A tyrosine on a β-strand lies at the heart of the binding site on this target, a DUF4440 domain-containing protein. Around it are a short glycine-proline-serine loop and a helical stretch bearing both hydrophobic and charged side chains. The binder was an 83-residue minibinder that met this surface with two helices. No design was made or assayed, and all structures and binding effects are computed predictions.

Target sequence: MSASDPTAKAELDRITAEFYAAFDNRHGGPADVGRLRRLMLPGGIIVATGPSYTAYTVEEFVAPRELLLSDGRLTDFHEWEVDERTDIAGRVASRTGGYRKSGVLDGEPYEGGGTKTFQFAHTPDGWRITAFSWHDEP

Starting binder sequence: DYSSELQELDIFVTFLKHLYRKLKKAIKDGDSKEEIQEIRDMIESMEKLIFRQIVNILEAVIKNDPELLKKVVAQILEILFGR

Structure prediction before any mutation:
């Protein structure tokens, strides 16, 4: 499989779209952050960066956000990708993309963006996210 | 400066407080041992994560921005004990 394989790229595009859709709690319903458990490998690694860092297991990332996006603190929220670069090499791939986010946190406008990076592996069940990390711009 | 890390810490602490309430209710309601154990496991995971995150934030402040130490400590204490 090459870096320009259109079938592999289409699958990675779809997985990434599903990833971002997981955080969407617009329209009064709860987000479905739990779908990350299916999009990621068990044991996948998640890292938020800044002057320090936060490292998560998948469950440590997902469960608190299920509460955050359903308990009224963060509402009308969604995230989206604004650009991307995807490199595919056989059964592995990487994706770097700009992203934005928008919502209302504790009654105040909550907006931002930065860069997310994803690592993927092709498994017998298809492509899965093995890790993602992000860096938010001021 | 450290607002993203403090926001993540706030998310974890809020969830941990929710889990404590959930555990207390599950015990009172006589929920299954399996359900109670799942809550206890997540509490343990969150406690370890919160402790590590506080250490990581303070190490970064001391190393890189020591003038912010008092402010960041106050913010951490407000997150832990202010709600």
């Amino acid at each position: 499989m090459s870096a320009s394989d259109p079938t592999a790229k289409a699958e990675l595009d779809r997985i990434t779209a599903e990833f971002y859709a997981a955080f969407d709690n617009r329209h009064g319903g709860p987000a479905d952050v739990g779908r990350l458990r299916r999009l990621m490998l068990p044991g996948g690694i998640i890292v938020a960066t800044g002057p320090s860092y936060t490292a998560y297991t998948v469950e440590e990332f997902v469960a608190p956000r299920e509460l955050l996006l359903s308990d009224g603190r963060l509402t009308d929220f969604h995230e989206w990708e604004v650009d991307e670069r995807t490199d595919i090499a056989g059964r592995v791939a990487s994706r770097t993309g700009g992203y934005r986010k928008s919502g209302v946190l504790d009654g105040e406008p909550y907006e931002g963006g930065g860069t997310k990076t994803f690592q993927f592996a092709h498994t017998p069940d298809g492509w899965r996210i093995t890790a993602f990390s992000w860096h938010d711009e001021p | 400066d450290y607002s993203s890390e403090l926001q993540e810490l706030d998310i974890f602490v809020t969830f941990l407080k929710h889990l404590y309430r959930k555990l207390k209710k599950a015990i009172k309601d006589g929920d299954s041992k399996e359900e109670i154990q799942e809550i206890r496991d997540m509490i343990e995971s969150m406690e370890k994560l919160i402790f590590r995150q506080i250490v990581n934030i303070l190490e970064a402040v001391i190393k890189n921005d020591p003038e912010l130490l008092k402010k960041v400590v106050a913010q951490i204490l407000e997150i832990l004990f202010g709600r």

The central tyrosine is target Y56. Each trial was built on the best design up to that point, called the working design, and compared with it.

## Trial 1: I11→F/L49→Y

In this binder, I11→F/L49→Y was predicted to reduce binding greatly and was not kept. On helix 1, I11 had rested against target P64 and L68, whereas phenylalanine touched L68 and L105. On helix 2, tyrosine exchanged the contact of L49 with target E60 for T54 and Y56, hydrogen bonding to the latter. Binder E5 also lost its hold on target G50 and S52, suggesting that the added bulk disturbed the fit.

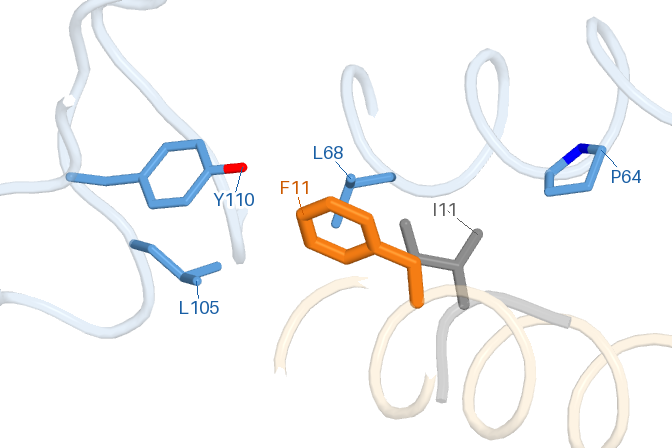
Binder I11→F is shown with the old side chain in gray, the new one in orange, and target P64, L68, L105 and Y110 in blue. Only one of the repeated predictions is pictured each time, with dashes for its possible hydrogen bonds; the description keeps to bonds found in a majority of the models.

## Trial 2: Y2→K/F15→Y

In the modelled complex, Y2→K/F15→Y lowered affinity and was discarded. Y2, in the binder's N-terminal loop, had lain against target P51, but lysine found no stable partner. Tyrosine at position 15 of helix 1 retained the contacts with target A63, P64 and L67. Loss of the ring against proline was the likelier cause, although neither change was tried alone.

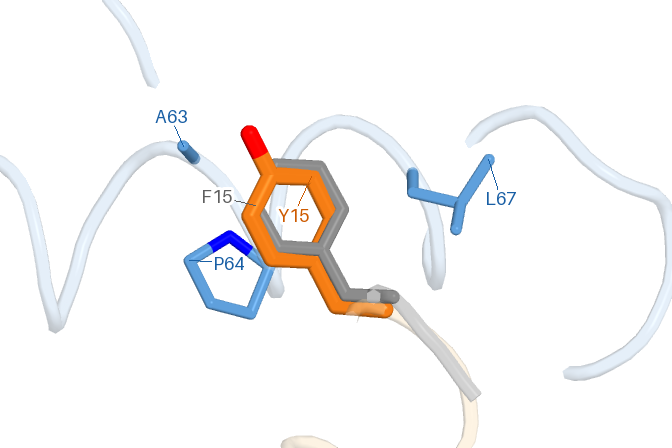
Binder F15→Y is shown with target A63, P64 and L67.

## Trial 3: Y2→F/Q7→R

Predicted binding under Y2→F/Q7→R was essentially preserved, and the working design stood. Phenylalanine still covered target P51, so that contact apparently needed no hydroxyl. On helix 1, arginine stayed against target Y110 but lacked the hydrogen bond that Q7 had made to it.

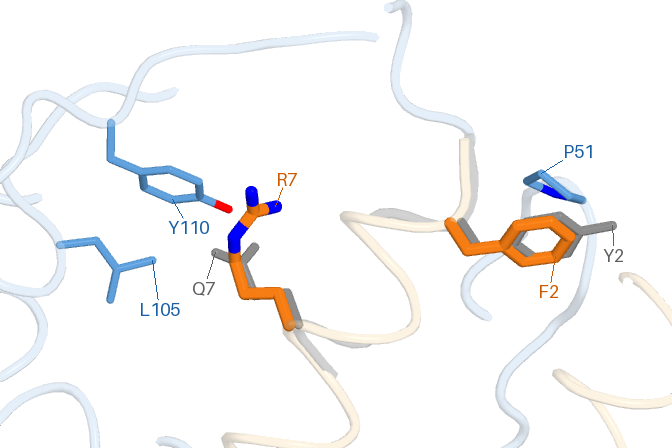
Binder Y2→F/Q7→R is shown with target P51, L105 and Y110.

## Trial 4: E5→H/E8→L

The E5→H/E8→L mutant looked like a step backward in the predictions and was dropped. Both positions lie on helix 1, and histidine reproduced the contacts of E5 with target G50 and S52. E8 had formed a hydrogen bond to target Y56 and a salt bridge with R65, whereas leucine only grazed them. Binder Q7 also left target Y110, so the cost may have come from several lost polar contacts.

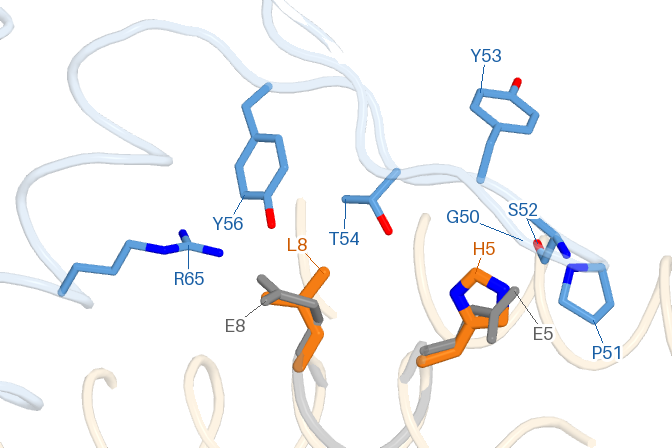
Binder E5→H/E8→L is shown with target G50, S52, Y56 and R65.

## Trial 5: D1→L/E8→R

D1→L/E8→R was not expected to alter binding appreciably and was not adopted. Binder residue 1 only brushed target P51 in either form. Arginine gave up the bonds of E8 to target Y56 and R65, but lay against A48 and hydrogen bonded to T54, which may have compensated.

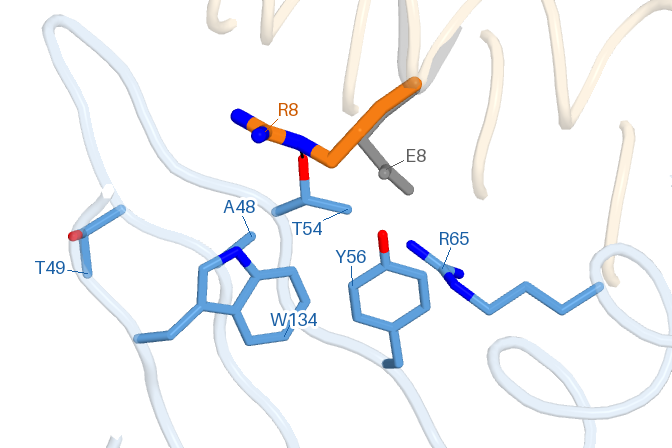
Binder E8→R is shown with target A48, T54, Y56 and R65.

## Trial 6: Y2→E/E8→I

The Y2→E/E8→I variant was computed to reduce affinity sharply and was rejected. Glutamate lost the contact of Y2 with target P51. Isoleucine could not form the bonds of E8 to target Y56 and R65, and scarcely reached A48 and Y56. Removing two anchors together plausibly explained the size of the loss.

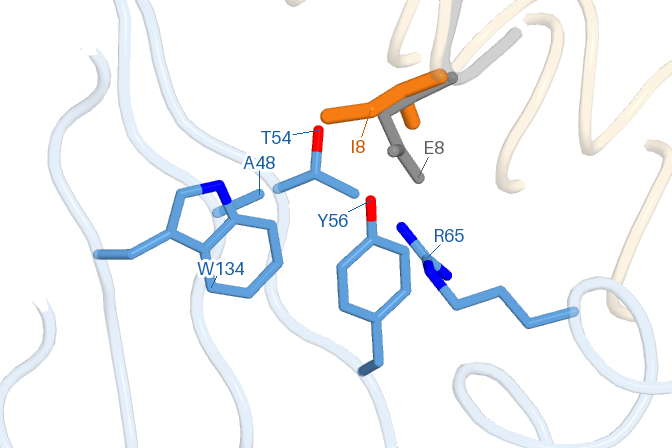
Binder E8→I is shown with target A48, Y56 and R65.

## Trial 7: Q53→R

Modelled binding under Q53→R was impaired, so glutamine stayed. From helix 2, Q53 had rested on target T54 and hydrogen bonded to both T54 and the backbone of target Y53. Arginine kept only the bond to T54, and binder E5 slipped from target G50 and S52 to P51. The longer, charged side chain seemed to fit this strand less well.

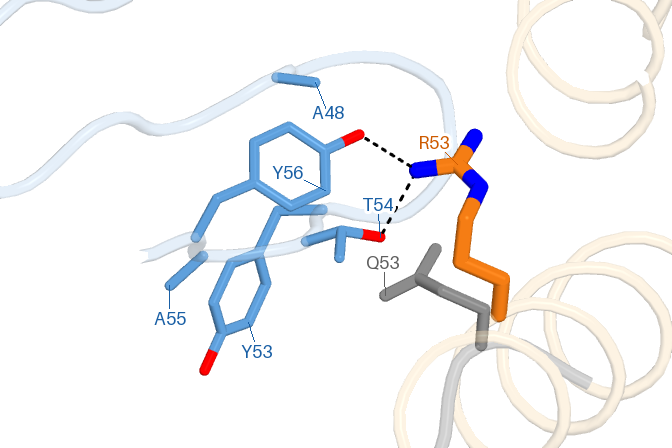
Binder Q53→R is shown with target Y53, T54 and Y56.

## Trial 8: F15→K/N56→W

By prediction, F15→K/N56→W was a large step backward, and it was set aside. F15 had covered target A63, P64 and L67, while N56 on helix 2 had touched target Y53 and made a backbone hydrogen bond to S52. The variant could not be placed reliably, leaving its contacts unknown. Either a charge on the hydrophobic patch or a bulky ring by the loop could have been responsible.

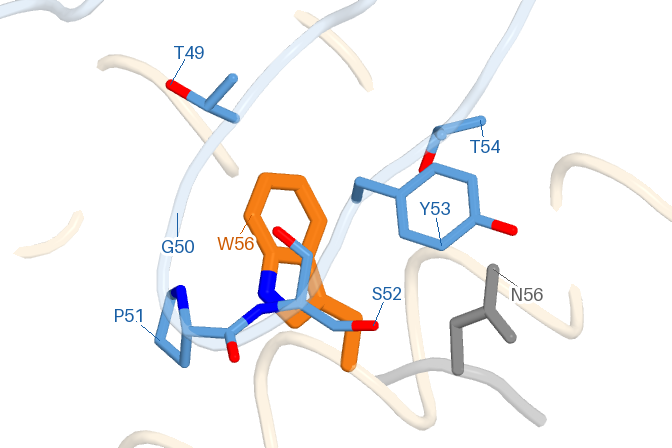
Binder N56→W is shown with target P51, S52 and Y53.

## Trial 9: E5→Q/F15→Y

In this binder, E5→Q/F15→Y left predicted binding about the same and was not carried forward. Glutamine kept the contact and backbone hydrogen bond with target S52 but lost G50. Tyrosine again covered target A63, P64 and L67, suggesting that this patch accepted either six-membered ring.

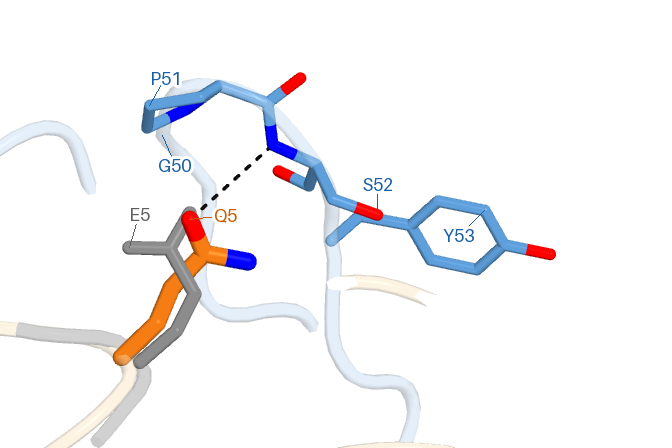
Binder E5→Q is shown with target G50, P51, S52 and Y53.

## Trial 10: E5→K/F15→D

For the modelled complex, E5→K/F15→D was strongly affinity-reducing and was discarded. Lysine lost the hold of E5 on the target loop. Aspartate left target A63 and L67, remained at P64, and formed a hydrogen bond to Y56 and a salt bridge with R65. The binder shifted, separating its Y2 from target P51. The new polar bonds apparently could not replace the original packing.

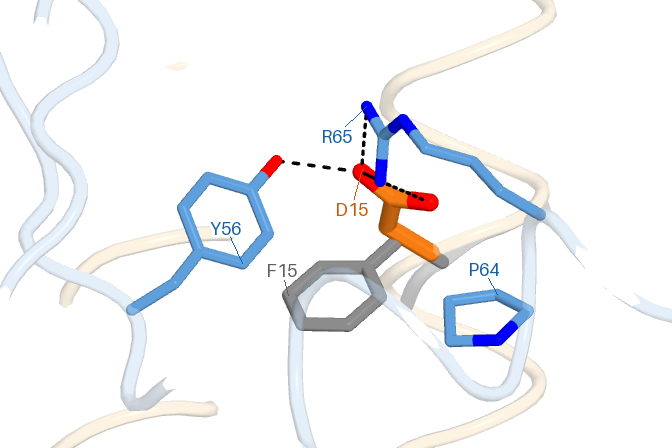
Binder F15→D is shown with target Y56, P64 and R65, with the old binder superimposed on the new pose.

## Trial 11: F15→V/A60→G

Computed binding under F15→V/A60→G was severely impaired, and neither change was kept. No dependable pose emerged, so new contacts could not explain the result. Valine may have been too short to span the target patch that F15 had covered. Glycine removed the methyl group with which A60 had touched target S52, and may also have loosened helix 2.

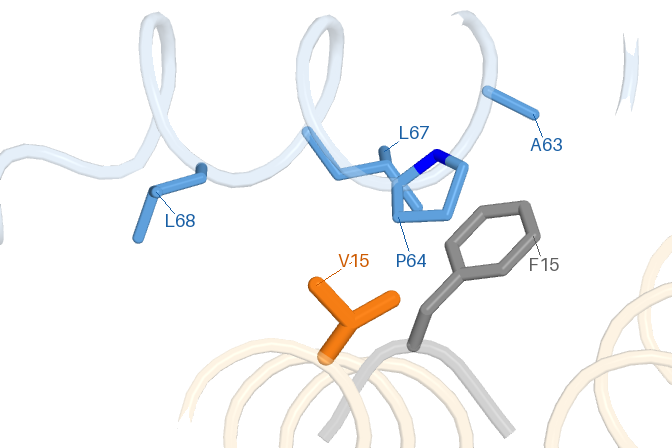
Binder F15→V is shown with target A63, P64, L67 and L68.

## Trial 12: E5→K/F15→H

The E5→K/F15→H mutant looked much worse in the predictions and was dropped. Lysine hydrogen bonded to the backbone of target A48 and S52, without the packing that E5 had provided. Histidine touched target A63 and P64 but not L67, and binder M42 and M46 lost contact with target E59 and E60, respectively. A smaller, more polar ring probably suited the patch poorly, though lysine may have contributed.

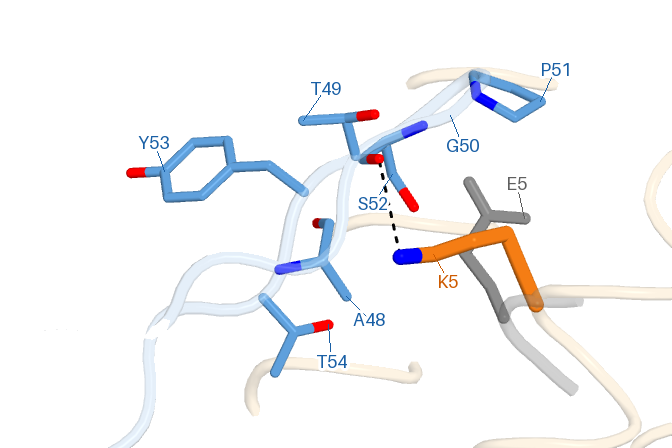
Binder E5→K is shown with target A48, G50 and S52.

## Trial 13: E5→Q/F12→E

E5→Q/F12→E was predicted to boost binding, and the variant became the working design. On helix 1, F12 had lain against target T54 and Y56. Glutamate instead hydrogen bonded to Y56, touched P64 and formed a salt bridge with R65. At binder position 5, glutamine exchanged target G50 and S52 for P51. Elsewhere, binder L49 settled onto target T54 and Y56, and Q7 lost its grip on target Y110. Since E5→Q had brought no gain alongside F15→Y, a polar partner for Y56 was the likelier source of the benefit, though this was not isolated.

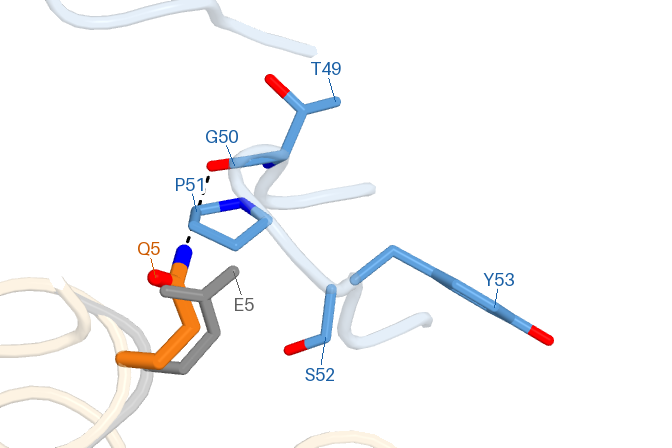
Binder E5→Q is shown with target G50, P51 and S52.

## Trial 14: A60→T

In the computed complex, A60→T was affinity-neutral, and alanine was retained. Alanine had only skimmed target P51 and S52 in the working design, while threonine pressed against both and hydrogen bonded to S52. Binder E12, however, lost its contacts with target P64 and R65, so gains and losses may have cancelled.

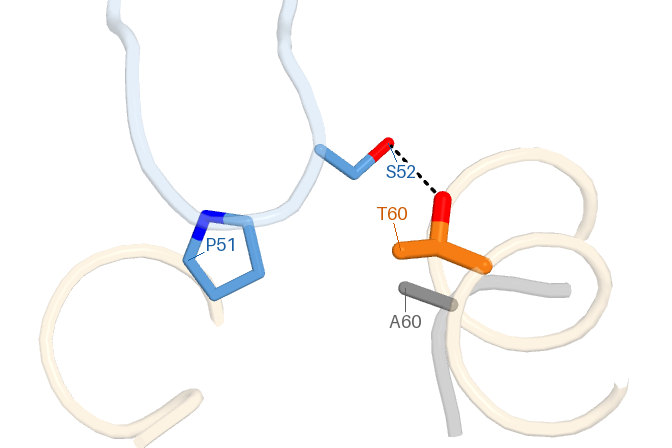
Binder A60→T is shown with target P51 and S52.

## Trial 15: L49→F

Predicted binding was weakened by L49→F, and leucine stayed. Phenylalanine kept the contacts with target T54 and Y56 and added E60, which also formed a salt bridge with binder R52. Yet binder E12 lost its bonds to target Y56 and R65 and its contact with P64. The larger ring may have crowded this polar neighbour out of place.

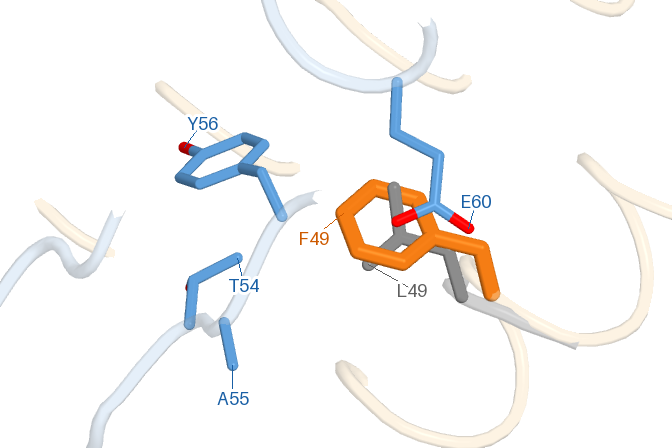
Binder L49→F is shown with target T54, Y56 and E60.

## Trial 16: Q5→D/Q7→L

The Q5→D/Q7→L mutant looked like an improvement in the predictions and became the working design. Where Q5 had touched target P51, aspartate lay against S52 and hydrogen bonded to its backbone. Q7 had hardly reached target L105 and Y110, whereas leucine fitted against both, as suits a hydrophobic pair. Either change could have supplied the gain, which came even though binder E12 lost its salt bridge with target R65.

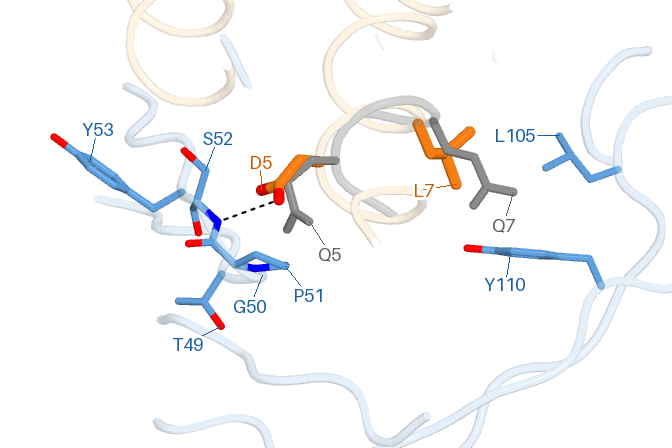
Binder Q5→D/Q7→L is shown with target P51, S52, L105 and Y110.

## Trial 17: D5→R/Q53→L

In this binder, D5→R/Q53→L reduced modelled binding and was rejected. Arginine left target S52 to hydrogen bond with T54. Leucine could not make the hydrogen bond of Q53 to target T54 and only grazed that residue. Binder E12 regained target R65 but lost Y56, consistent with the tyrosine contact mattering more than the salt bridge.

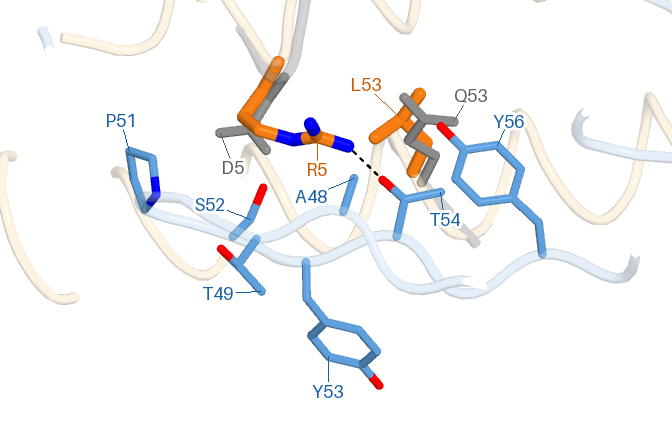
Binder D5→R/Q53→L is shown with target S52, T54 and Y56.

## Trial 18: E12→N

E12→N was computed to enhance affinity and was taken into the working design. Like glutamate, asparagine lay against target Y56 and hydrogen bonded to it, so the contacts did not explain the gain. With no salt bridge left to lose, a neutral amide may have been easier to bury, or may have avoided repulsion from target E60.

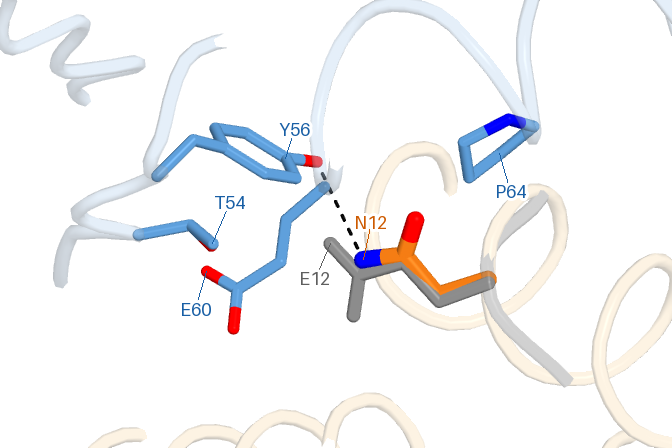
Binder E12→N is shown with target T54, Y56, E60 and P64.

## Trial 19: D10→M

Binding under D10→M was predicted to be preserved, and aspartate was retained. On helix 1, methionine replaced the salt bridge to target R73 with packing against the same residue, while binder L7 lost contact with target L105. This charge pair therefore appeared replaceable.

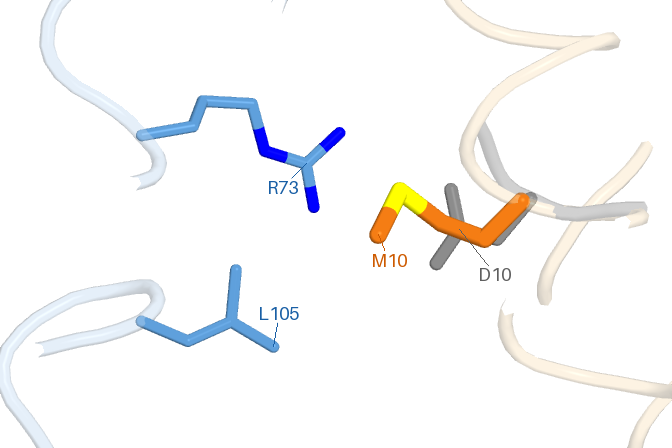
Binder D10→M is shown with target R73 and L105.

## Final design

The best design overall was that of trial 18, which differed from the start by E5→D/Q7→L/F12→N. It was predicted to bind far better than the starting binder, and its interface was modelled with confidence.

Final binder sequence: DYSSDLLELDINVTFLKHLYRKLKKAIKDGDSKEEIQEIRDMIESMEKLIFRQIVNILEAVIKNDPELLKKVVAQILEILFGR

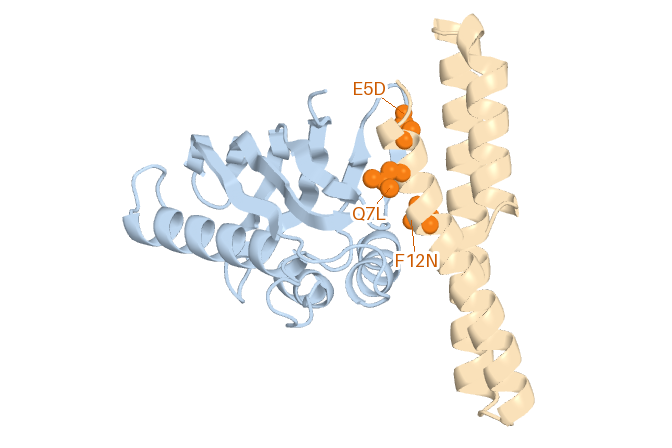
The final complex is shown with the target in pale blue, the binder in pale orange, and the side chains that differ from the start as orange spheres.

## What the target wants from a binder

On binder helix 1, the predictions favored hydrophobic side chains flanking a polar centre. Phenylalanine at position 15 covered target A63, P64 and L67, with tyrosine apparently tolerated. Isoleucine at 11 met target P64 and L68, and leucine at 7 met target L105 and Y110. Target Y56 was best served by hydrogen-bonding partners: asparagine at 12, preferred to glutamate in a direct comparison, and glutamate at 8, which also paired with target R65.

Along the target loop and strand, the predictions favored an aromatic ring at binder position 2 against P51, aspartate at 5 for the S52 backbone, glutamine at 53 for T54, and leucine at 49 beside Y56. Binder positions 10 and 60 seemed more permissive, accepting methionine and threonine, respectively.

The predictions argued against charged or smaller residues at binder position 15, charges at 2, aliphatic residues at 8, aromatic rings at 49, and arginine or leucine at 53. Of these, only L49→F and Q53→R were examined alone, so the rest are inferences from paired changes.